The target is bacterial D,D-heptose 1,7-bisphosphate phosphatase.

Target sequence: MKRKAIFLDRDGTINPDPGYISNSDDFNLFDGVAESLAAIKKAGYLLILISNQSGIARKLITPEALDKIHEKLQKLLKPYDAEFDAIYFCPHHPDFPYEGITDCNCRKPKPGMILQAIKDWGIDPSLSYMAGDRDSDIKAGIKSSVEPVLISKSPSEKYPETRHFQNMQDFVKWLLSGTL

Starting nanobody, numbered sequentially along the chain: EVQLVESGGGLVQPGGSLRLSCAASGFTGSVITDYWVRQAPGKGLEWVSEIRVATDTIKYPQSVRGRFTISRDNAKNTLYLQMNSLRPEDTAVYYCAKYILEITDDGFGVLIPVRGQGTLVTVSS

Predicted starting complex, target first:
Amino acid sequence: MKRKAIFLDRDGTINPDPGYISNSDDFNLFDGVAESLAAIKKAGYLLILISNQSGIARKLITPEALDKIHEKLQKLLKPYDAEFDAIYFCPHHPDFPYEGITDCNCRKPKPGMILQAIKDWGIDPSLSYMAGDRDSDIKAGIKSSVEPVLISKSPSEKYPETRHFQNMQDFVKWLLSGTL
Amino acid sequence: EVQLVESGGGLVQPGGSLRLSCAASGFTGSVITDYWVRQAPGKGLEWVSEIRVATDTIKYPQSVRGRFTISRDNAKNTLYLQMNSLRPEDTAVYYCAKYILEITDDGFGVLIPVRGQGTLVTVSS
């Protein structure tokens, strides 16, 4: 039986994006996000984080600092039983070689992380959504056959047909309508 | 597939001690953190101890500091929780857990939380 998933961007979607977060003390969720993620999981979705972390290649964030940020994320979610089932991150940037790589298949808008998660978890893309705050998230969803969802103040100019919500709470309300 | 199996739970009087064990098998990635969480009846999961593997840094929340000791035996792939001076509020199902990092052939990272089935600790007269 194929599983359903919500793929989520990190910065700007579930937490404020001040640029490059390098200290876990500076990482916090938007208000209401933990409850929203808990509702998603209770509805039977896998919760999969898909993030570009080019600060690694740019040497703005150490791998150890990123590990601590991911642990803080899960600690913030654990009391709600809302932990991500998996966290996928791409450390690459086209202008900054990292471990010999500048041209990868994983950096959004490329679909590599989503496609890998689909394979790893037996996910049905037609039952799933990719939610993020940027056009690169929309394009990654399209390229992986997963419906994109834009979570931002304004709709996309480039992809105006994309389903759009102002915040996670509104997305989850729509997602779960008729099943609550 | 990673399997975590807890043991050592049971009934103990207030002020008593228990030692929990967690046997691990099926590793395919690097362990970032070994930790214990507990769930009291009707409550959410509460973090109670951790070891960050890279630095051997150990942390406890205030609720258990000085009473609980986390340790590991890498030769046996076993994580331990020594619980002393137990109180009725320590009654819970205790789970061992790991955060495991895998690096794919394409060079991106996948962090996965793994948790065992739990062992019940009851602290009661």
């Amino acid at each position: 039986m194929k599983r359903k998933a919500i793929f989520l961007d990190r910065d700007g979607t579930i937490n404020p994006d001040p640029g490059y977060i390098s200290n876990s003390d500076d990482f916090n969720l938007f208000d209401g996000v933990a409850e929203s993620l808990a509702a998603i999981k209770k509805a039977g979705y896998l919760l999969i984080l898909i993030s570009n972390q080019s600060g690694i290649a740019r040497k703005l964030i150490t791998p150890e600092a990123l590990d601590k940020i991911h642990e803080k994320l899960q600690k913030l979610l654990k009391p709600y039983d809302a932990e991500f089932d998996a966290i996928y991150f791409c450390p690459h940037h086209p202008d900054f070689p990292y471990e010999g790589i500048t041209d990868c298949n994983c950096r959004k808008p490329k679909p590599g992380m989503i496609l890998q998660a689909i394979k790893d978890w037996g996910i049905d893309p037609s039952l799933s959504y990719m939610a993020g705050d940027r056009d690169s998230d929309i394009k990654a969803g399209i390229k992986s056959s997963v419906e994109p969802v834009l979570i931002s103040k304004s709709p996309s100019e480039k992809y105006p047909e994309t389903r759009h919500f102002q915040n996670m709470q509104d997305f989850v309300k729509w997602l779960l309508s008729g099943t609550l | 597939e990673v399997q975590l199996v807890e043991s050592g739970g049971g009934l103990v009087q207030p002020g008593g001690s228990l030692r929990l064990s967690c046997a691990a098998s099926g590793f395919t990635g690097s362990v970032i953190t070994d930790y214990w969480v507990r769930q009291a009846p009707g409550k959410g999961l509460e973090w109670v101890s951790e070891i960050r593997v890279a630095t051997d840094t150990i942390k406890y929340p205030q609720s258990v500091r000085g009473r609980f000791t986390i340790s590991r035996d890498n030769a046996k792939n076993t994580l331990y929780l020594q619980m002393n001076s137990l109180r009725p509020e320590d009654t819970a199902v205790y789970y061992c857990a790991k955060y495991i990092l895998e690096i794919t052939d394409d060079g991106f990272g996948v962090l996965i939380p793994v948790r065992g089935q739990g062992t019940l600790v009851t602290v009661s007269s």

All structures and outcomes here are computed rather than measured, and real binding may differ.

What does G109A do in the binder's CDR3, where glycine makes a backbone-to-backbone hydrogen bond with target F89?

Prediction: The modelled interaction gets much weaker, and the mutant cannot be placed reliably. The close approach of the two backbones may leave little room for even a methyl group.

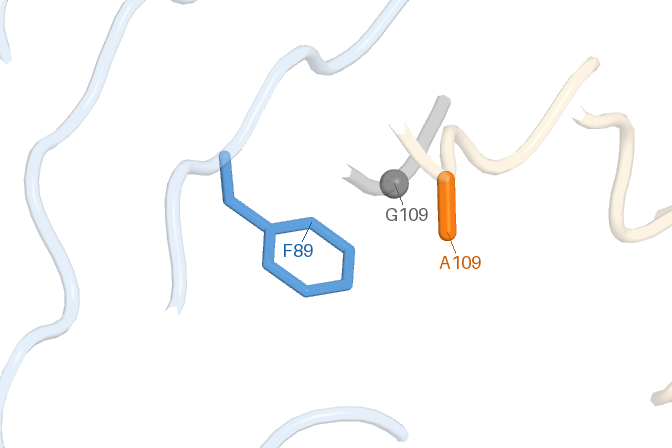
G109A laid onto the parent's pose beside target F89, with the old residue gray, the new orange and the target's blue. Throughout, dashed lines are the polar contacts of just the one model drawn; only those that persist from model to model count as bonds in the text.

Binder E50, in CDR2, forms a salt bridge with target K75 but lies near the like-charged target E71. How does E50Q fare?

Prediction: Predicted binding is about unchanged, so the parent stays. The mutant adopts another pose, with Q50 hydrogen bonding to target R163, and therefore says little about removing the charge at the original site.

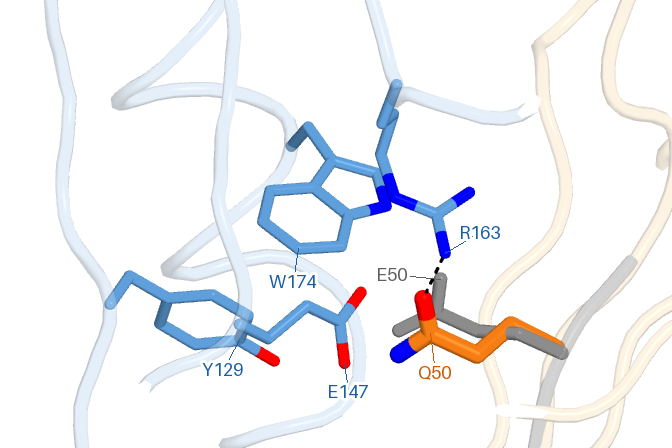
E50Q, with the parent laid onto the new pose near target Y129, E147, R163 and W174.

What follows from L101I, at a CDR3 leucine that rests against target F89?

Prediction: It is predicted to weaken binding, and the pose becomes uncertain. Branching nearer the backbone may fit the aromatic ring less well, despite similar hydrophobicity.

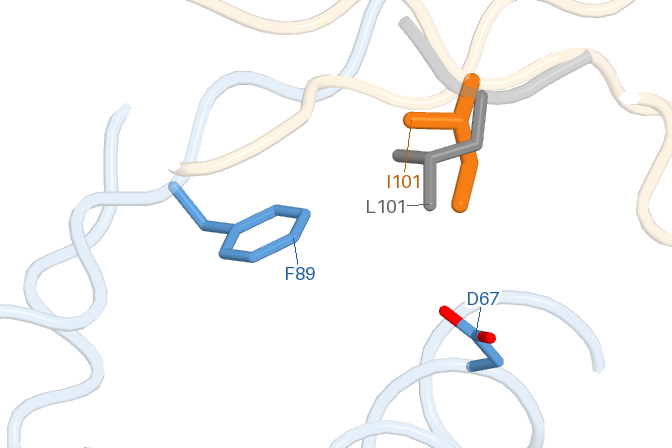
L101I laid onto the parent's pose, with target D67 and F89.

CDR3 residue V110 packs against target Y88. What is the effect of V110L?

Prediction: There is a large predicted loss, with no dependable pose. The longer leucine may push apart the backbones that pair on either side of it.

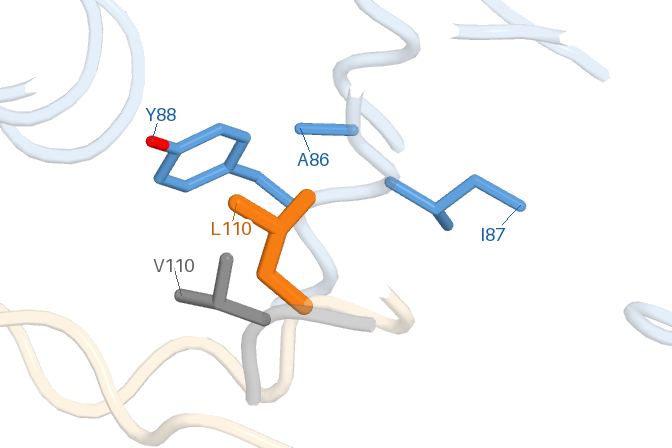
V110L laid onto the parent's pose, with target A86, I87 and Y88.

How does G109V fare at the binder glycine that pairs with the backbone of target F89?

Prediction: It is predicted to impair binding severely. No clear binding mode emerges, and crowding is a plausible cause, as with alanine.

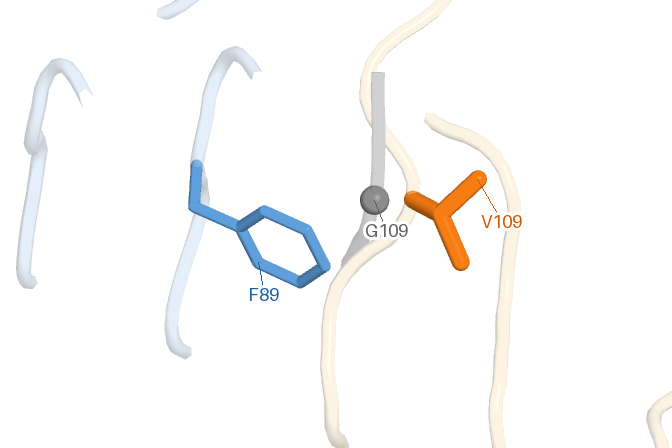
G109V laid onto the parent's pose, with target F89.

P113 in CDR3 only grazes target Q74, E83, F84 and D85. What does P113I do?

Prediction: The modelled interaction gets far weaker, and the binder's position is unresolved. With so little contact, proline may matter mainly because its ring shapes the loop.

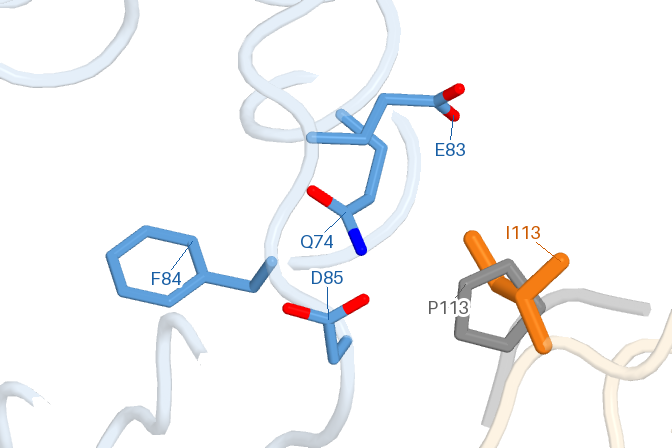
P113I beside target Q74, E83, F84 and D85.

Y99 in CDR3 lies against target E71 and Q74 and hydrogen bonds to target E83. What happens with Y99K?

Prediction: A large predicted loss follows, without a trustworthy pose. Although lysine complements the nearby acids in charge, it probably cannot replace the ring's packing and the hydroxyl's placement.

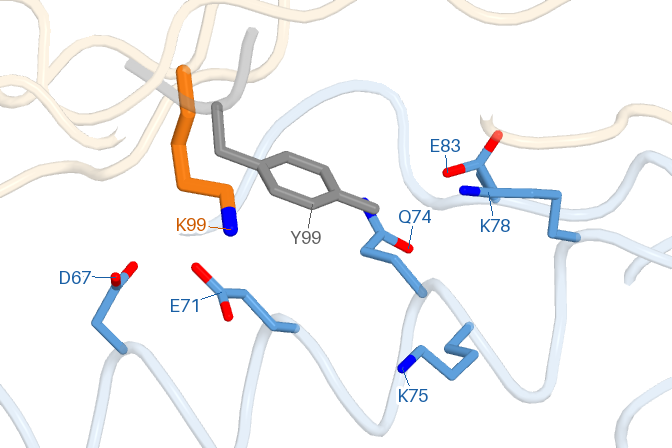
Y99K among target D67, E71, Q74, K75, K78 and E83.

R52 in CDR2 packs against target K68 and forms a salt bridge with target E71. What does R52H bring?

Prediction: It is predicted to strengthen binding, and this mutant becomes the parent. H52 keeps the K68 contact without the salt bridge, while binder Y99 gains a hydrogen bond to target K78. A compact, mostly neutral ring may suit the neighbouring lysine better than a positive arginine does.

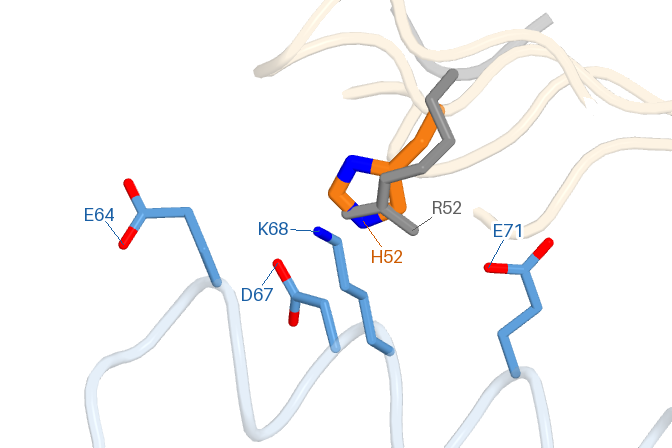
R52H with target E64, D67, K68 and E71.

How does P113F fare, putting an aromatic ring where the binder's proline brushes target Q74 and E83 through D85?

Prediction: Binding is predicted to weaken sharply, and no pose is convincing. Like isoleucine, phenylalanine lacks the backbone constraint that may hold this loop in shape.

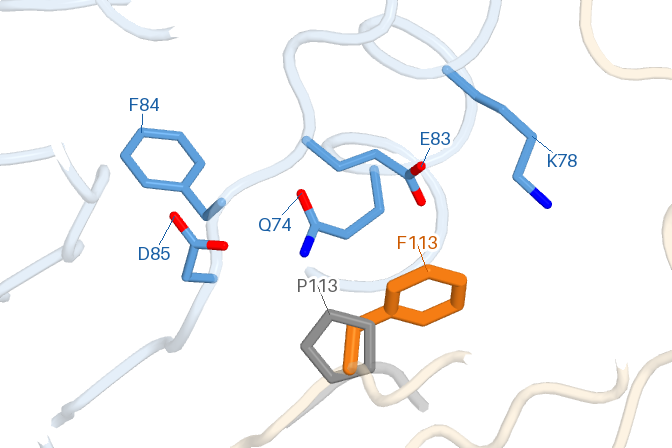
P113F with target Q74, K78, E83, F84 and D85.

I32 in CDR1 leans on target D67. What is the result of I32R?

Prediction: The result is a predicted loss, although R32 keeps the packing and adds a salt bridge to D67. The new charge pair may not repay the cost of desolvating and ordering a flexible arginine.

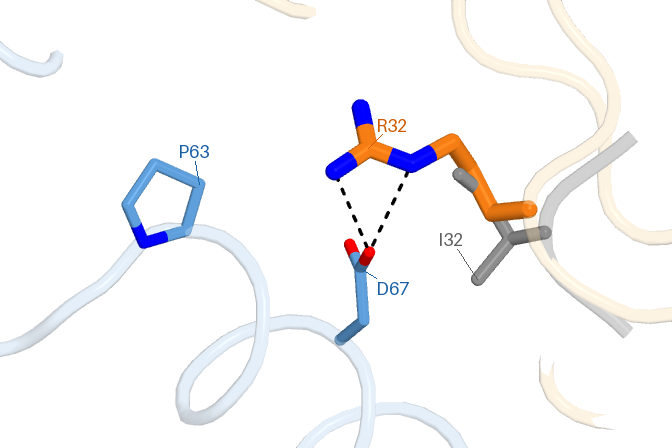
I32R with target P63 and D67.

What does G109P do at the binder's backbone hydrogen bond to target F89?

Prediction: The modelled interaction gets weaker, though less so than with alanine or valine. P109 keeps the hydrogen bond and packs against target F89 and P91. Binder T104 now meets target Y88 and Q116, and binder D105 forms a salt bridge with target K119. These contacts may partly offset the cost of fitting a side chain here.

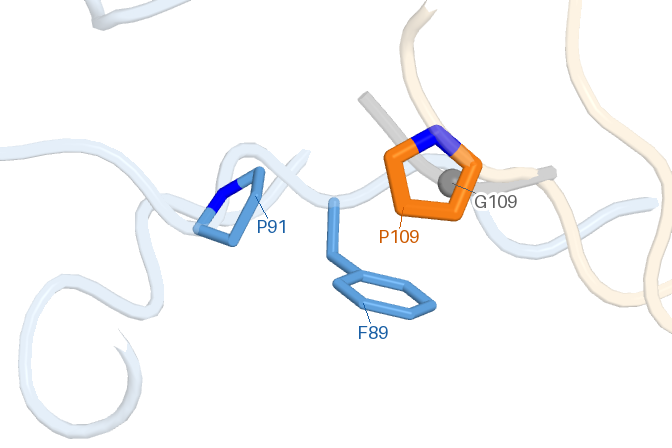
G109P with target F89 and P91.

L111 in CDR3 packs against target H70 and I87 and pairs with the backbone of I87. How does L111R fare?

Prediction: It is predicted to impair binding greatly, leaving no reliable pose. A charge in this snug site is probably costly and may disturb the backbone pairing too.

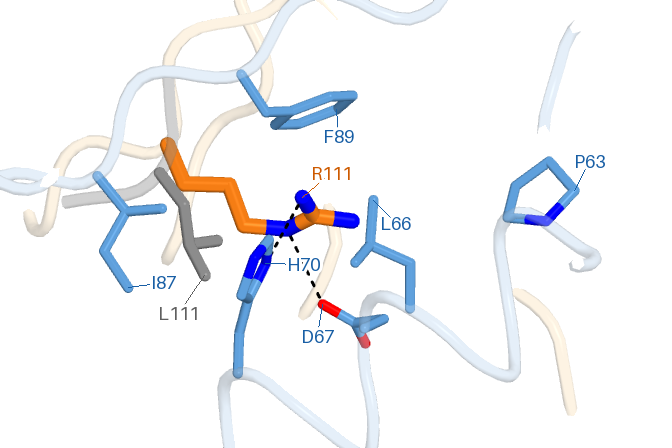
L111R among target P63, L66, D67, H70, I87 and F89.

Binder Y99 now hydrogen bonds to target K78 and E83 while resting on target E71 and Q74. What follows from Y99N?

Prediction: The predicted loss is large, and the complex is poorly defined. Asparagine can form hydrogen bonds but is much shorter and, like lysine, lacks the ring that seems to span this patch.

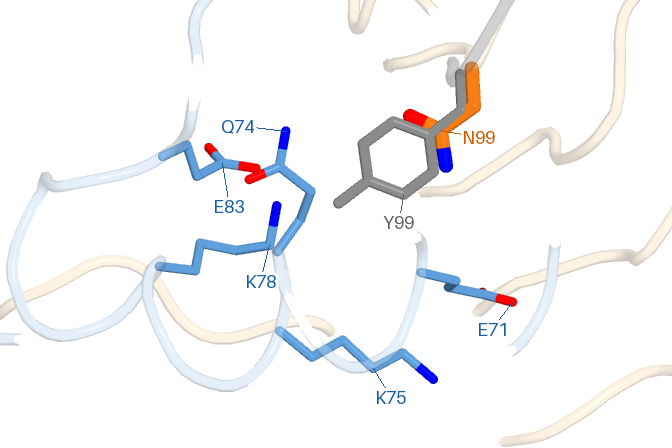
Y99N with target E71, Q74, K75, K78 and E83.

What happens with E50Y, at the binder glutamate that pairs with target K75 close to target E71?

Prediction: The modelled interaction gets much weaker, with no settled pose. Glutamine also removes the charge without such a loss, so tyrosine's bulk may be the problem, though the different pose of E50Q limits the comparison.

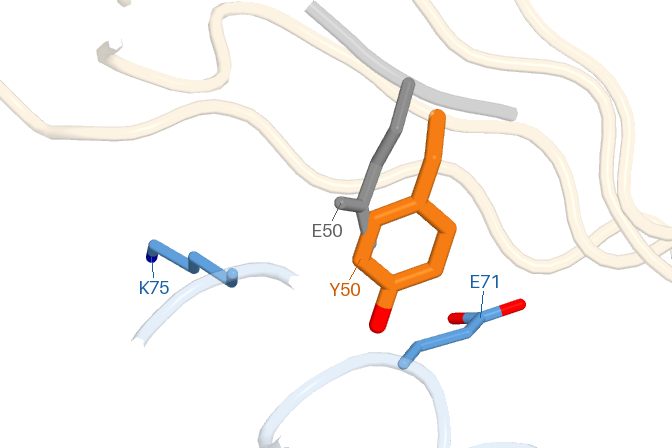
E50Y with target E71 and K75.

What is the effect of G109W, where the binder's backbone meets that of target F89?

Prediction: It is predicted to weaken binding markedly, and the mutant's placement is uncertain. The large indole probably cannot fit while the backbones stay paired.

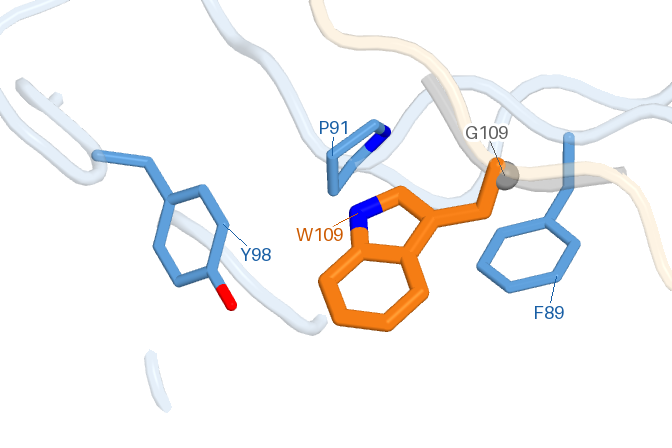
G109W with target F89, P91 and Y98.

Binder P113 lightly contacts target Q74, F84 and the acidic E83 and D85. What does P113R do?

Prediction: It gives a large predicted loss and no credible pose. Aliphatic, aromatic and positive replacements fare alike, which suggests that proline's geometry is what matters.

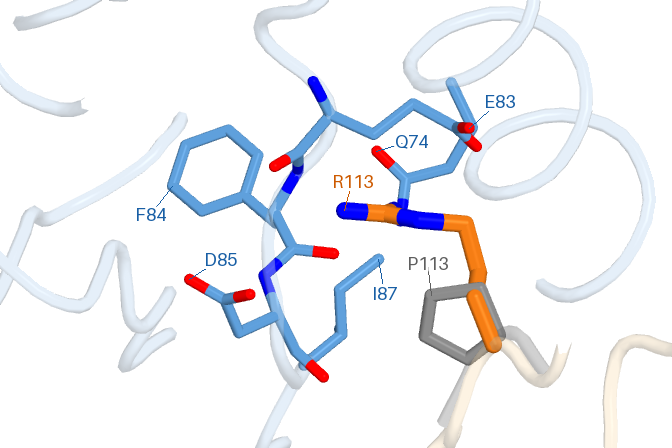
P113R laid onto the parent's pose, with target Q74, E83, F84, D85 and I87.

D106 in CDR3 makes only glancing contact with target H92 and I101. How does D106H fare?

Prediction: It is predicted to improve binding and is carried forward. H106 skims the same residues and also target N105. Such light contacts do not explain the gain.

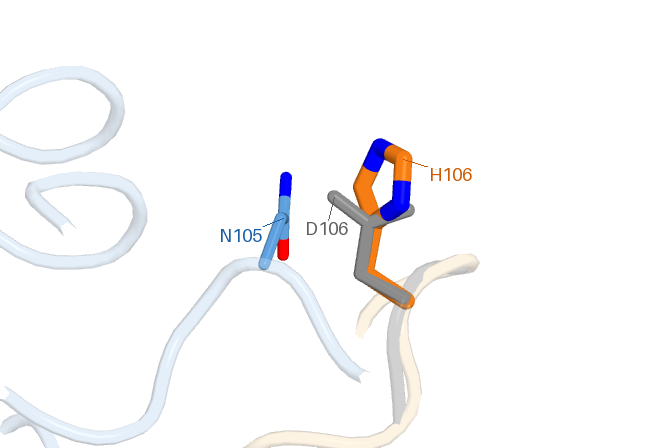
D106H with target N105.

The best design of the series carries R52H and D106H: EVQLVESGGGLVQPGGSLRLSCAASGFTGSVITDYWVRQAPGKGLEWVSEIHVATDTIKYPQSVRGRFTISRDNAKNTLYLQMNSLRPEDTAVYYCAKYILEITDHGFGVLIPVRGQGTLVTVSS

It shows a large predicted gain over the starting nanobody, and its interface is modelled with moderate confidence.

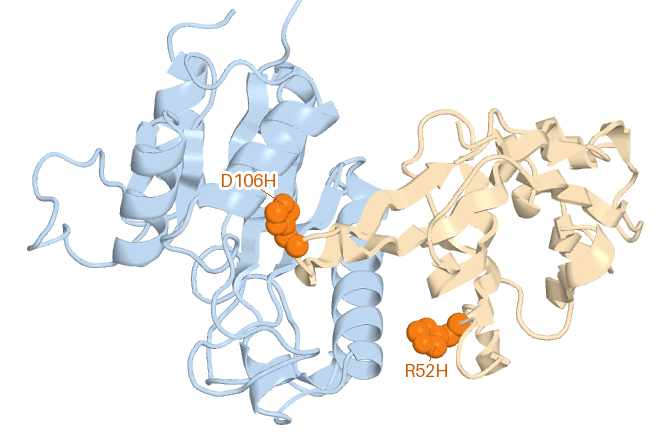
The whole final complex, with the target pale blue, the binder pale orange and the side chains from R52H and D106H as orange spheres.

Against this target, the predictions favor a CDR3 that runs along a target strand, with binder G109 and L111 hydrogen bonding to the backbones of target F89 and I87. They prefer glycine at 109 and closely fitted hydrophobic side chains nearby: leucine at 101, valine at 110 and leucine at 111. Proline is preferred at 113, probably for loop shape. Binder F108 packs against target Y88, C106, M113 and Q116, and binder I112 against target A86, though neither is varied.

Along the target helix from D67 to K78, the predictions favor tyrosine at binder position 99 for both packing and hydrogen bonding, and isoleucine over arginine at 32. Histidine is preferred to arginine at 52, where in the final design it touches target K68 and hydrogen bonds to target E71. Binder E50 pairs with target K75, while the unvaried binder T33 contacts target E71 and the framework residues V37, L45 and W47 cover target K78. At the edge of the interface, histidine is favored over aspartate at binder position 106.

The predictions argue against adding a side chain at binder position 109, reshaping the hydrophobic residues at 101 and 110, replacing Y99 or P113, and putting a bulky ring at 50. They also disfavor every lysine or arginine introduced here, even beside acidic target residues.